# Recognizing a loop and strand on a GH18 domain-containing protein

A loop is an awkward thing to grip: its backbone needs hydrogen-bond partners, its nonpolar side chains need cover, and its charges need water or a counter-charge. This site, an N-terminal loop and a neighbouring strand on a GH18 domain-containing protein from Bacteroidota, poses all three demands to a nanobody. Every structure and effect reported here comes from computational prediction, not measurement.

Target sequence: MFPDTFIALNPDKDYKPTSADSVQLYVTQLPSKPYHEIGILYISTKTNRYDAGVVNQNLAILKKVAAKHGADAIIRLDVTDFNIKGVAVSWE

Starting nanobody: QVQLQESGGGLVQAGGSLRLSCAASRSNIDGWQINWYRQPPGMQRELVATIYDDDIPFYADSVKGRFTISRDRARNTVYLQMNSLKPEDTGVYYCNARNIGIPRARIEQYWGQGTQVTVSS

A model of the two together, with the target as the first chain:
């Protein structure tokens, strides 16, 4: 169970869903191929202890939310003890 | 059901400031995600700023450093402080409230009717 906190940059546009398994993650480098930003992704992780397994579960959730809204990748991914943030993008 | 009413728009000279209000009634929006969108003349709506239920804000790059979103829980109201206004900030500003809820629950979403902001050069 996870909340869908996706914030569309352009709420009047519709995007065809993609596959969570195909969503690529970018932390410090940006993609070399053309893309446009489609939305903002955010998951609050406050109050609970973290380990690597919990982080991987939260990243999997983020990929599912991004894919539901049409993303091919998440850029500027930022993982802290309190939240996970990123920008959903679509190729081309 | 939630009703949203925007106010605070108007005509202002470039470099000026306005504060928009999004007042909610019929239900408390404490704990809701609140978004400000704007629709420039002849264009589709675009995200300006958002505030999550934990008061974490996000801003579009075009307004970052000039606009501030905030929440007054006691007044059931969200504000958008707009400083250093530019002609490209002209448009109808809409408040949008979303009950994020449990992931499998249907997300409830409400829009206000909008308030016009016109920035003259």
């Amino acid at each position: 169970m996870f909340p869908d906190t996706f914030i569309a940059l352009n709420p009047d546009k519709d995007y065809k869903p993609t596959s969570a398994d195909s969503v690529q993650l970018y932390v410090t480098q940006l993609p070399s191929k053309p893309y446009h930003e489609i939305g903002i992704l955010y998951i609050s992780t406050k109050t609970n202890r973290y380990d690597a397994g919990v982080v991987n579960q939260n990243l999997a959730i983020l990929k599912k939310v991004a894919a539901k809204h049409g993303a091919d990748a998440i850029i500027r991914l930022d993982v802290t003890d309190f939240n996970i943030k990123g920008v959903a993008v679509s190729w081309e | 059901q939630v009703q949203l009413q925007e106010s605070g728009g108007g005509l202002v000279q470039a470099g000026g400031s306005l504060r928009l209000s999004c007042a909610a009634s019929r239900s408390n929006i404490d704990g809701w995600q609140i978004n400000w969108y704007r629709q420039p003349p002849g264009m589709q709506r675009e995200l300006v700023a958002t505030i999550y239920d934990d008061d974490i804000p996000f801003y579009a790059d075009s307004v970052k450093g000039r606009f501030t979103i905030s929440r007054d829980r006691a007044r059931n109201t969200v504000y958008l402080q707009m400083n250093s206004l530019k002609p490209e900030d002209t448009g109808v500003y809409y408040c949008n409230a979303r009950n994020i809820g449990i992931p499998r629950a249907r997300i409830e979403q409400y829009w206000g009717q909008g308030t016009q902001v016109t920035v003259s050069s």

Numbering is sequential along each chain, without an antibody scheme. At the outset, the nanobody's framework holds target residues Ala8 to Asp12, CDR3 lies along Met1 to Phe6, CDR1 meets Ile7, and CDR2 reaches the strand at Ile40 and Tyr42. Each round makes replacements in the working design, the best nanobody so far, and is judged against it.

## Along the target's N-terminal loop

Round 1 combines p.Thr50Leu in CDR2 with p.Arg104Val in CDR3, and predicted affinity is lower. Leu50 packs against target Ile7, which threonine only grazes, while the short Val104 gives up arginine's contact with target Met1. Either could be responsible, and the starting design stays.

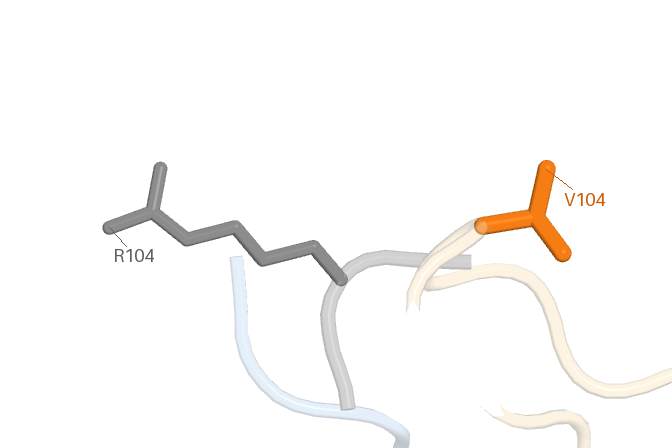
The site of p.Arg104Val, with the old side chain gray and the new one orange; target residues, blue in close-ups, are too distant to appear. In every panel, a dashed line is a polar contact in that particular model; only those that persist from model to model count as bonds in the text.

Round 2 tests p.Arg104Trp alone, with predicted binding essentially unchanged. The indole only brushes target Met1, so neither arginine's charge nor its firmer contact seems essential. Arginine is retained.

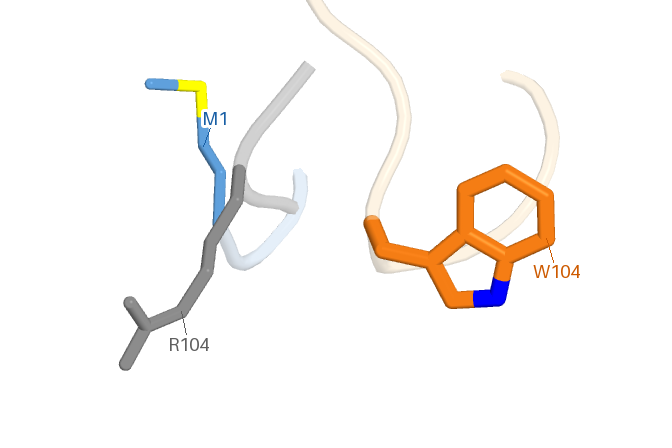
The p.Arg104Trp replacement beside target Met1.

In round 3, the CDR3 pair p.Arg98Gln and p.Ile107Val leaves predicted affinity about level. Arg98 donates hydrogen bonds to the target backbone at Asp4 and Phe6, whereas the shorter, neutral glutamine just skims Phe6 and Ile7. Val107 keeps isoleucine's contact with target Asp4 and adds Pro3, which may offset the loss. Neither is adopted.

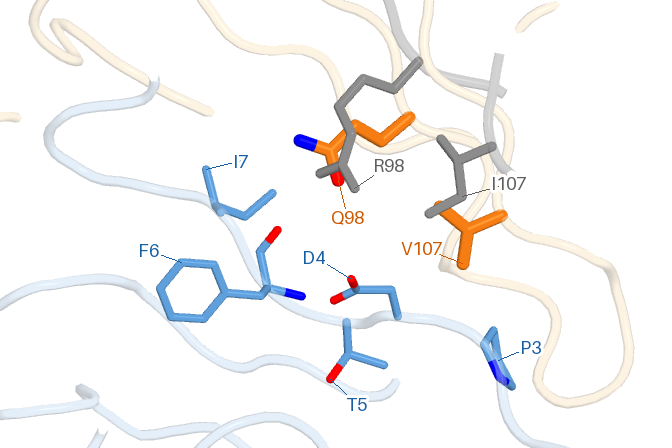
Replacements p.Arg98Gln and p.Ile107Val along target Pro3 to Ile7.

Round 4 joins p.Gln33Trp in CDR1 to p.Arg98Val and is predicted to destabilize the complex severely. No reliable binding arrangement emerges, so the new contacts are unknown. Tryptophan may be too bulky where Gln33 rests on target Ile7, and valine's side chain cannot make Arg98's hydrogen bonds. Both are discarded.

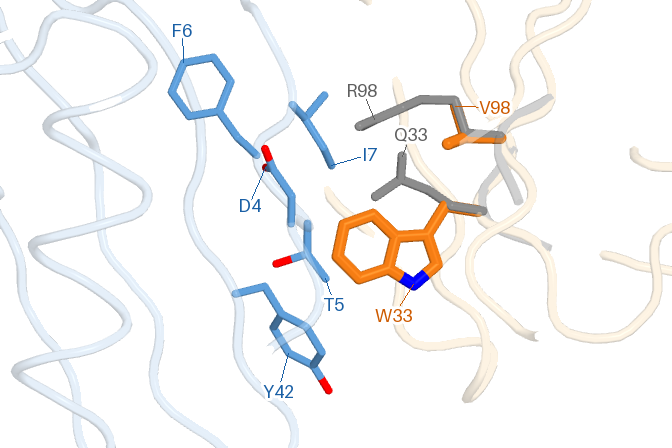
Replacements p.Gln33Trp and p.Arg98Val laid onto the earlier pose, near target Asp4 to Ile7 and Tyr42.

## Where the loop meets the strand

Round 5 brings p.Asp54Ser in CDR2 and p.Ile100Leu in CDR3; the predicted effect is neutral. Serine preserves aspartate's hydrogen bond to target Tyr42, suggesting that this bond needs no charge. Leu100 keeps contact with target Thr5 but lets go of Pro3. The working design stands.

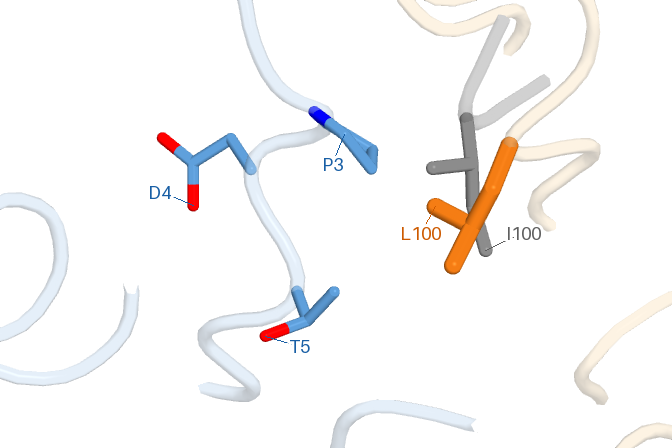
The p.Ile100Leu replacement near target Pro3, Asp4 and Thr5.

For round 6, p.Gly31Pro in CDR1 accompanies p.Phe58Trp in CDR2, and predicted binding is improved. Phe58 covers target Ile40, while the larger indole spans both Ile40 and Leu9, plausibly burying more nonpolar surface. Position 31 has no lasting target contact either way, although proline could stiffen CDR1. Their contributions cannot be separated, and both enter the working design.

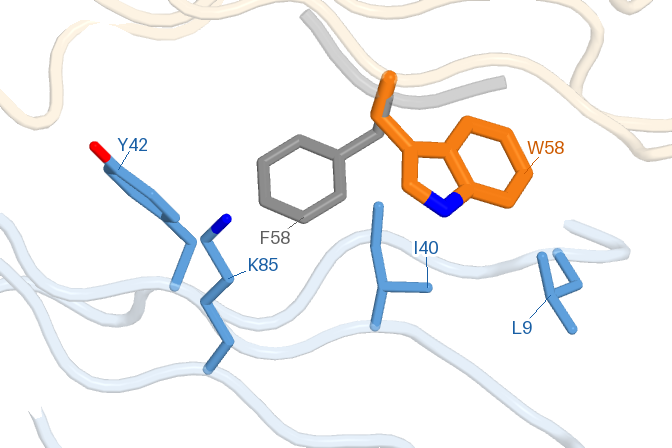
The p.Phe58Trp replacement among target Leu9, Ile40, Tyr42 and Lys85.

Round 7, p.Gln33Pro in CDR1, is predicted to stabilize the complex. Proline keeps glutamine's contact with target Ile7 and also meets Tyr42. Nearby, binder Asp53 settles against Tyr42 and takes over its hydrogen bond from Asp54, while binder Tyr52 reaches target Lys85. A compact, nonpolar ring may suit this junction and restrain the binder's backbone. Pro33 is carried forward.

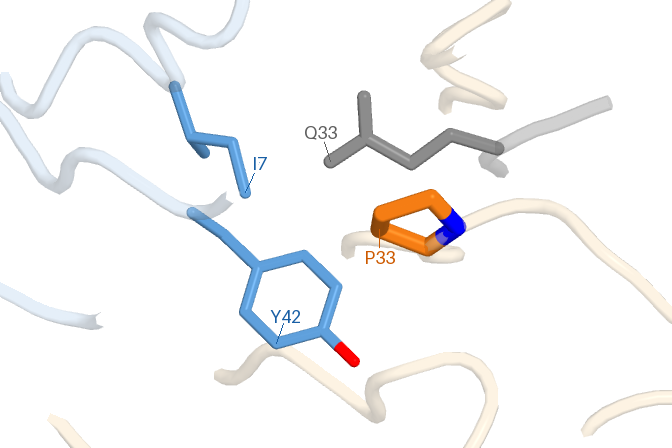
The p.Gln33Pro replacement with target Ile7 and Tyr42.

With p.Pro57Thr in CDR2 and p.Ile107Met in CDR3, round 8 gives higher predicted affinity. Neither position holds the target steadily before or after, Ile107 having already drifted from target Asp4. Elsewhere, binder Asn35 and Tyr52 close onto target Ile7, and Asp54 regains the Tyr42 hydrogen bond, while the Asp53–Tyr42 and Tyr52–Lys85 contacts lapse. The benefit is presumably indirect and cannot be assigned to one replacement. Both are kept.

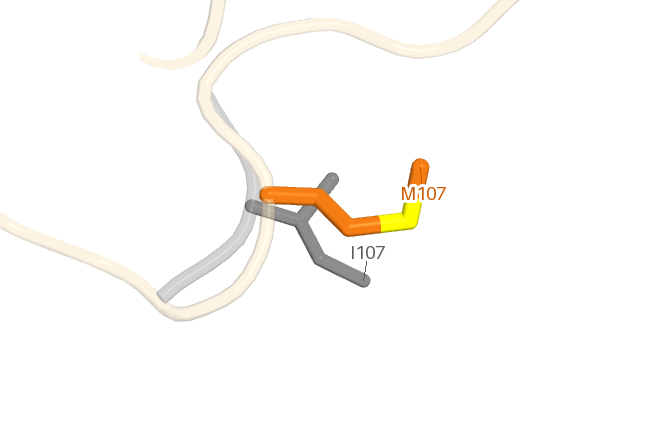
The site of p.Ile107Met, with no target residue close enough to draw.

Round 9 pairs p.Pro33Leu with p.Met107Ala, and the predicted effect is negative. Leu33 packs on target Ile7 and Tyr42, where proline by now only grazes Ile7, and Ala107 gains contact with target Asp4. However, binder Asn35 and Tyr52 leave Ile7, and the Tyr42 hydrogen bond returns to Asp53. New contacts at the replaced positions appear not to repay this rearrangement, so Pro33 and Met107 remain.

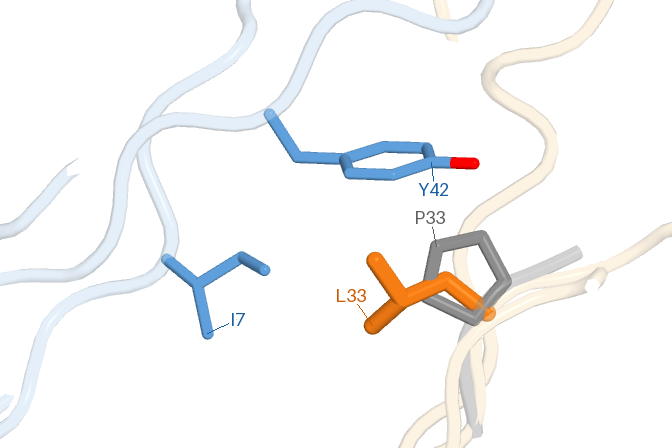
The p.Pro33Leu replacement beside target Ile7 and Tyr42.

## The flanks of CDR1 and CDR3

Round 10 introduces p.Asp30Glu in CDR1 and p.Asn99Thr in CDR3, with no appreciable change in predicted binding. One lengthens an acidic side chain and the other exchanges small polar groups, at positions that engage the target in neither form. They are set aside.

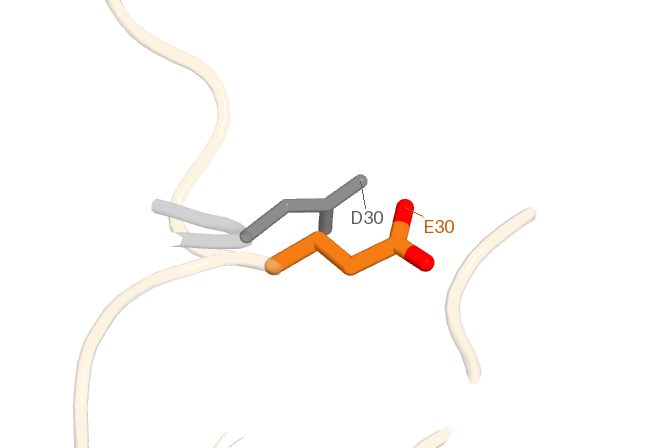
The site of p.Asp30Glu, with no target residue in drawing range.

Round 11 isolates p.Asn99Thr, and predicted affinity is about the same. Position 99 still has no stable partner, and binder Ile100 loses a contact with target Asp4 at no evident cost. Asn99 stays.

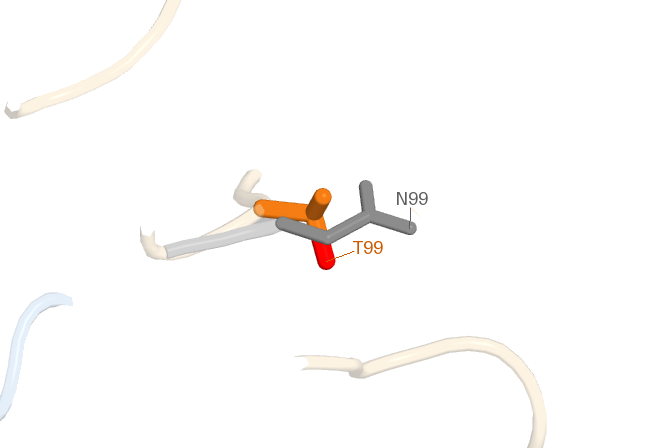
The site of p.Asn99Thr, with no target residue near enough to show.

## Around target Ile7 and Tyr42

In round 12, p.Asn35Trp in CDR1 lowers predicted affinity sharply. Asparagine fits against target Ile7; tryptophan reaches both Ile7 and Ile40, but the nanobody shifts. Binder Leu47 and Tyr52 lose Ile7, with Tyr52 moving toward target Ile40 and Lys85, and binder Arg45 no longer packs on target Asp12. The indole probably acts as a wedge in a space already filled, and it is dropped.

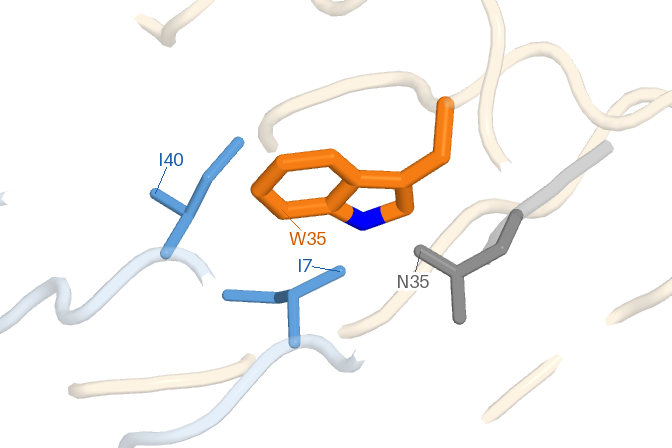
The p.Asn35Trp replacement against target Ile7 and Ile40.

Round 13 makes p.Pro33Asp in CDR1 and p.Tyr52Leu in CDR2, and predicted binding is reduced. Asp33 presses a charged side chain against nonpolar target Ile7, while Leu52 keeps only Tyr42 of the two target residues, Ile7 and Tyr42, that tyrosine bridges. The pose moves, costing binder Asn35 its Ile7 contact and binder Arg98 its salt bridge to target Asp4, despite new hydrogen bonds elsewhere. Either replacement could be at fault, and neither is kept.

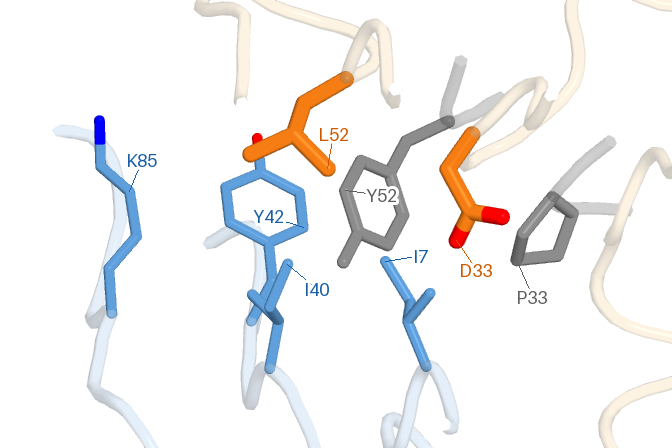
Replacements p.Pro33Asp and p.Tyr52Leu near target Ile7, Ile40, Tyr42 and Lys85.

The predicted effect of round 14, p.Ile34Val in CDR1 with p.Ala105Leu in CDR3, is negligible. Neither position makes a persistent target contact before or after, so the altered nonpolar bulk apparently has nothing on the target to cover. The working design carries on.

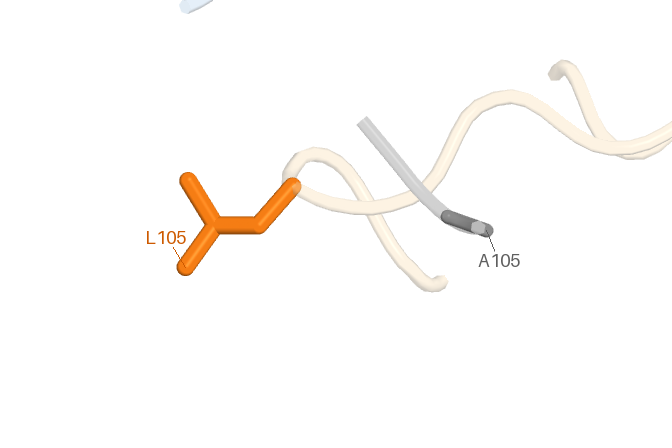
The site of p.Ala105Leu, with no target residue close enough to appear.

Round 15 couples p.Tyr52Asp in CDR2 with p.Pro103Tyr in CDR3, and the predicted effect is strongly negative. Asp52 stays on target Tyr42 and forms a salt bridge with Lys85, but abandons Ile7. Tyr103 trades proline's faint contact with target Met1 for equally faint ones with Asn48 and Val54. The pose shifts, CDR3 finds new partners, and binder Asp54 and Ile56 stop packing on Tyr42. The ion pair seems poor compensation for an aromatic bridge, although losing proline may also disturb CDR3. Both are rejected.

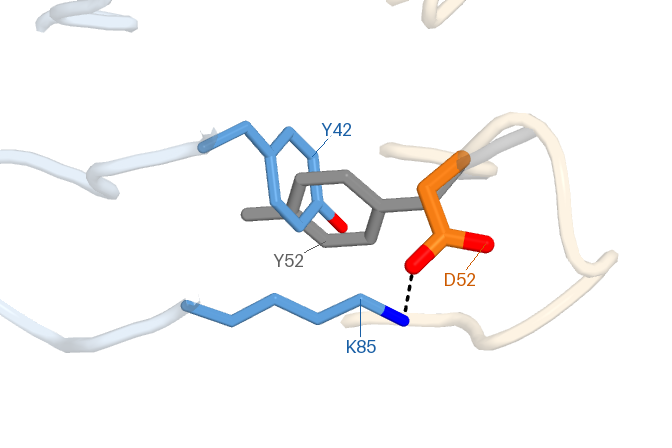
The p.Tyr52Asp replacement beside target Tyr42 and Lys85.

## The CDR2 face and the CDR3 tip

Round 16 tries p.Thr50Ile in CDR2, leaving predicted binding much as it is. Isoleucine turns threonine's glancing contacts with target Ile7 and Ile40 into close packing. The chemistry matches, yet the added contact brings no clear gain, for reasons the contacts do not reveal. Thr50 remains.

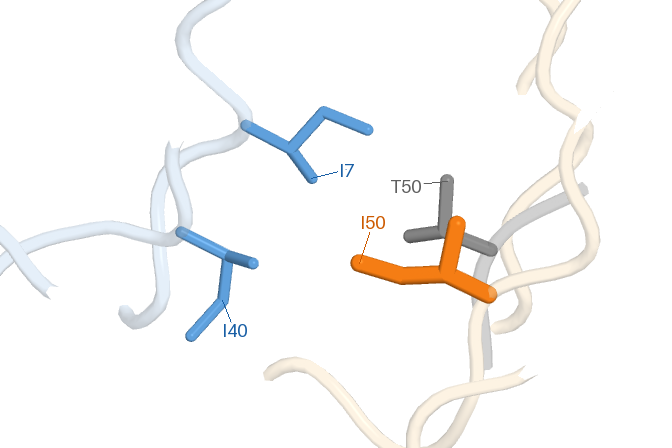
The p.Thr50Ile replacement facing target Ile7 and Ile40.

Under p.Arg106Ser in CDR3, round 17 shows no real change in predicted affinity. Neither side chain holds the target, so this positive charge appears dispensable. Serine is not adopted.

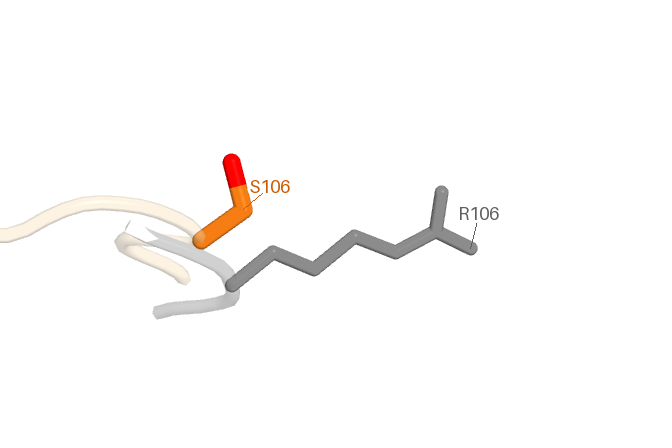
The site of p.Arg106Ser, with no target residue within drawing distance.

Round 18 combines p.Thr50Ile with p.Pro103Phe, and the predicted effect is about neutral. Ile50 again packs on target Ile7 and Ile40. Phe103 loses proline's light touch on target Met1, and binder Arg98 and Ile100 lose their salt bridge and packing, respectively, with target Asp4. Position 103 thus tolerates an aromatic ring here, which hints that Asp52 causes much of the loss in round 15. Neither replacement is retained.

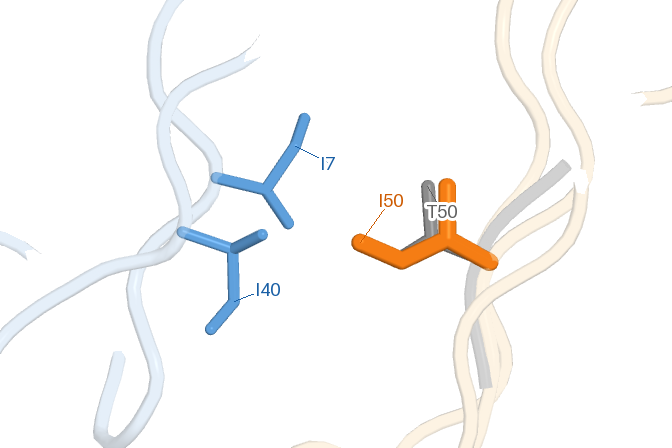
The p.Thr50Ile replacement in this pairing, with target Ile7 and Ile40.

## The assembled interface

The best design is that of round 8, carrying p.Gly31Pro, p.Gln33Pro, p.Pro57Thr, p.Phe58Trp and p.Ile107Met. Its predicted affinity is far higher than the starting nanobody's, and its interface is modelled with confidence.

Best design: QVQLQESGGGLVQAGGSLRLSCAASRSNIDPWPINWYRQPPGMQRELVATIYDDDITWYADSVKGRFTISRDRARNTVYLQMNSLKPEDTGVYYCNARNIGIPRARMEQYWGQGTQVTVSS

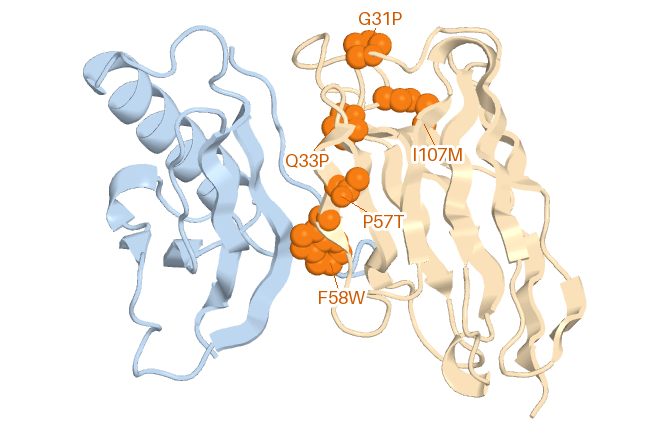
The whole complex, with the target pale blue, the binder pale orange and side chains that differ from the start as orange spheres.

## What the site asks of a binder

The predictions favor close-fitting cover of target Ile7, Leu9, Ile40 and Tyr42. On the binder, that means a modest side chain at 35, an aromatic Tyr52 bridging Ile7 and Tyr42, and compact Pro33 nearby. Trp58 spans Leu9 and Ile40, though its benefit is seen only together with Pro31. Ile56 packs on Tyr42, and aspartate or serine at 54 can hydrogen-bond to it. Thr57 and Met107 help as a pair without steady contacts of their own.

The target loop is held by both polar and nonpolar groups. Binder Tyr37 and Leu47 hydrogen-bond to its backbone at Ala8 and Leu9, Arg45 pairs with Asp12, and Trp111 covers Pro11; these framework positions go untested. Binder Arg98 bonds to the backbone at Asp4 and Phe6, though glutamine is tolerated alongside Val107, and aliphatic Ile100 lies along Pro3 to Thr5.

The predictions disfavor tryptophan at 35, as well as the tested pairs that remove Pro33 or Tyr52 or combine Trp33 with Val98. Changes at 30, 34, 99, 105 and 106, which lack steady target contacts, offer little. Above all, they favor preserving the shared fit around target Ile7 over adding contacts that displace it.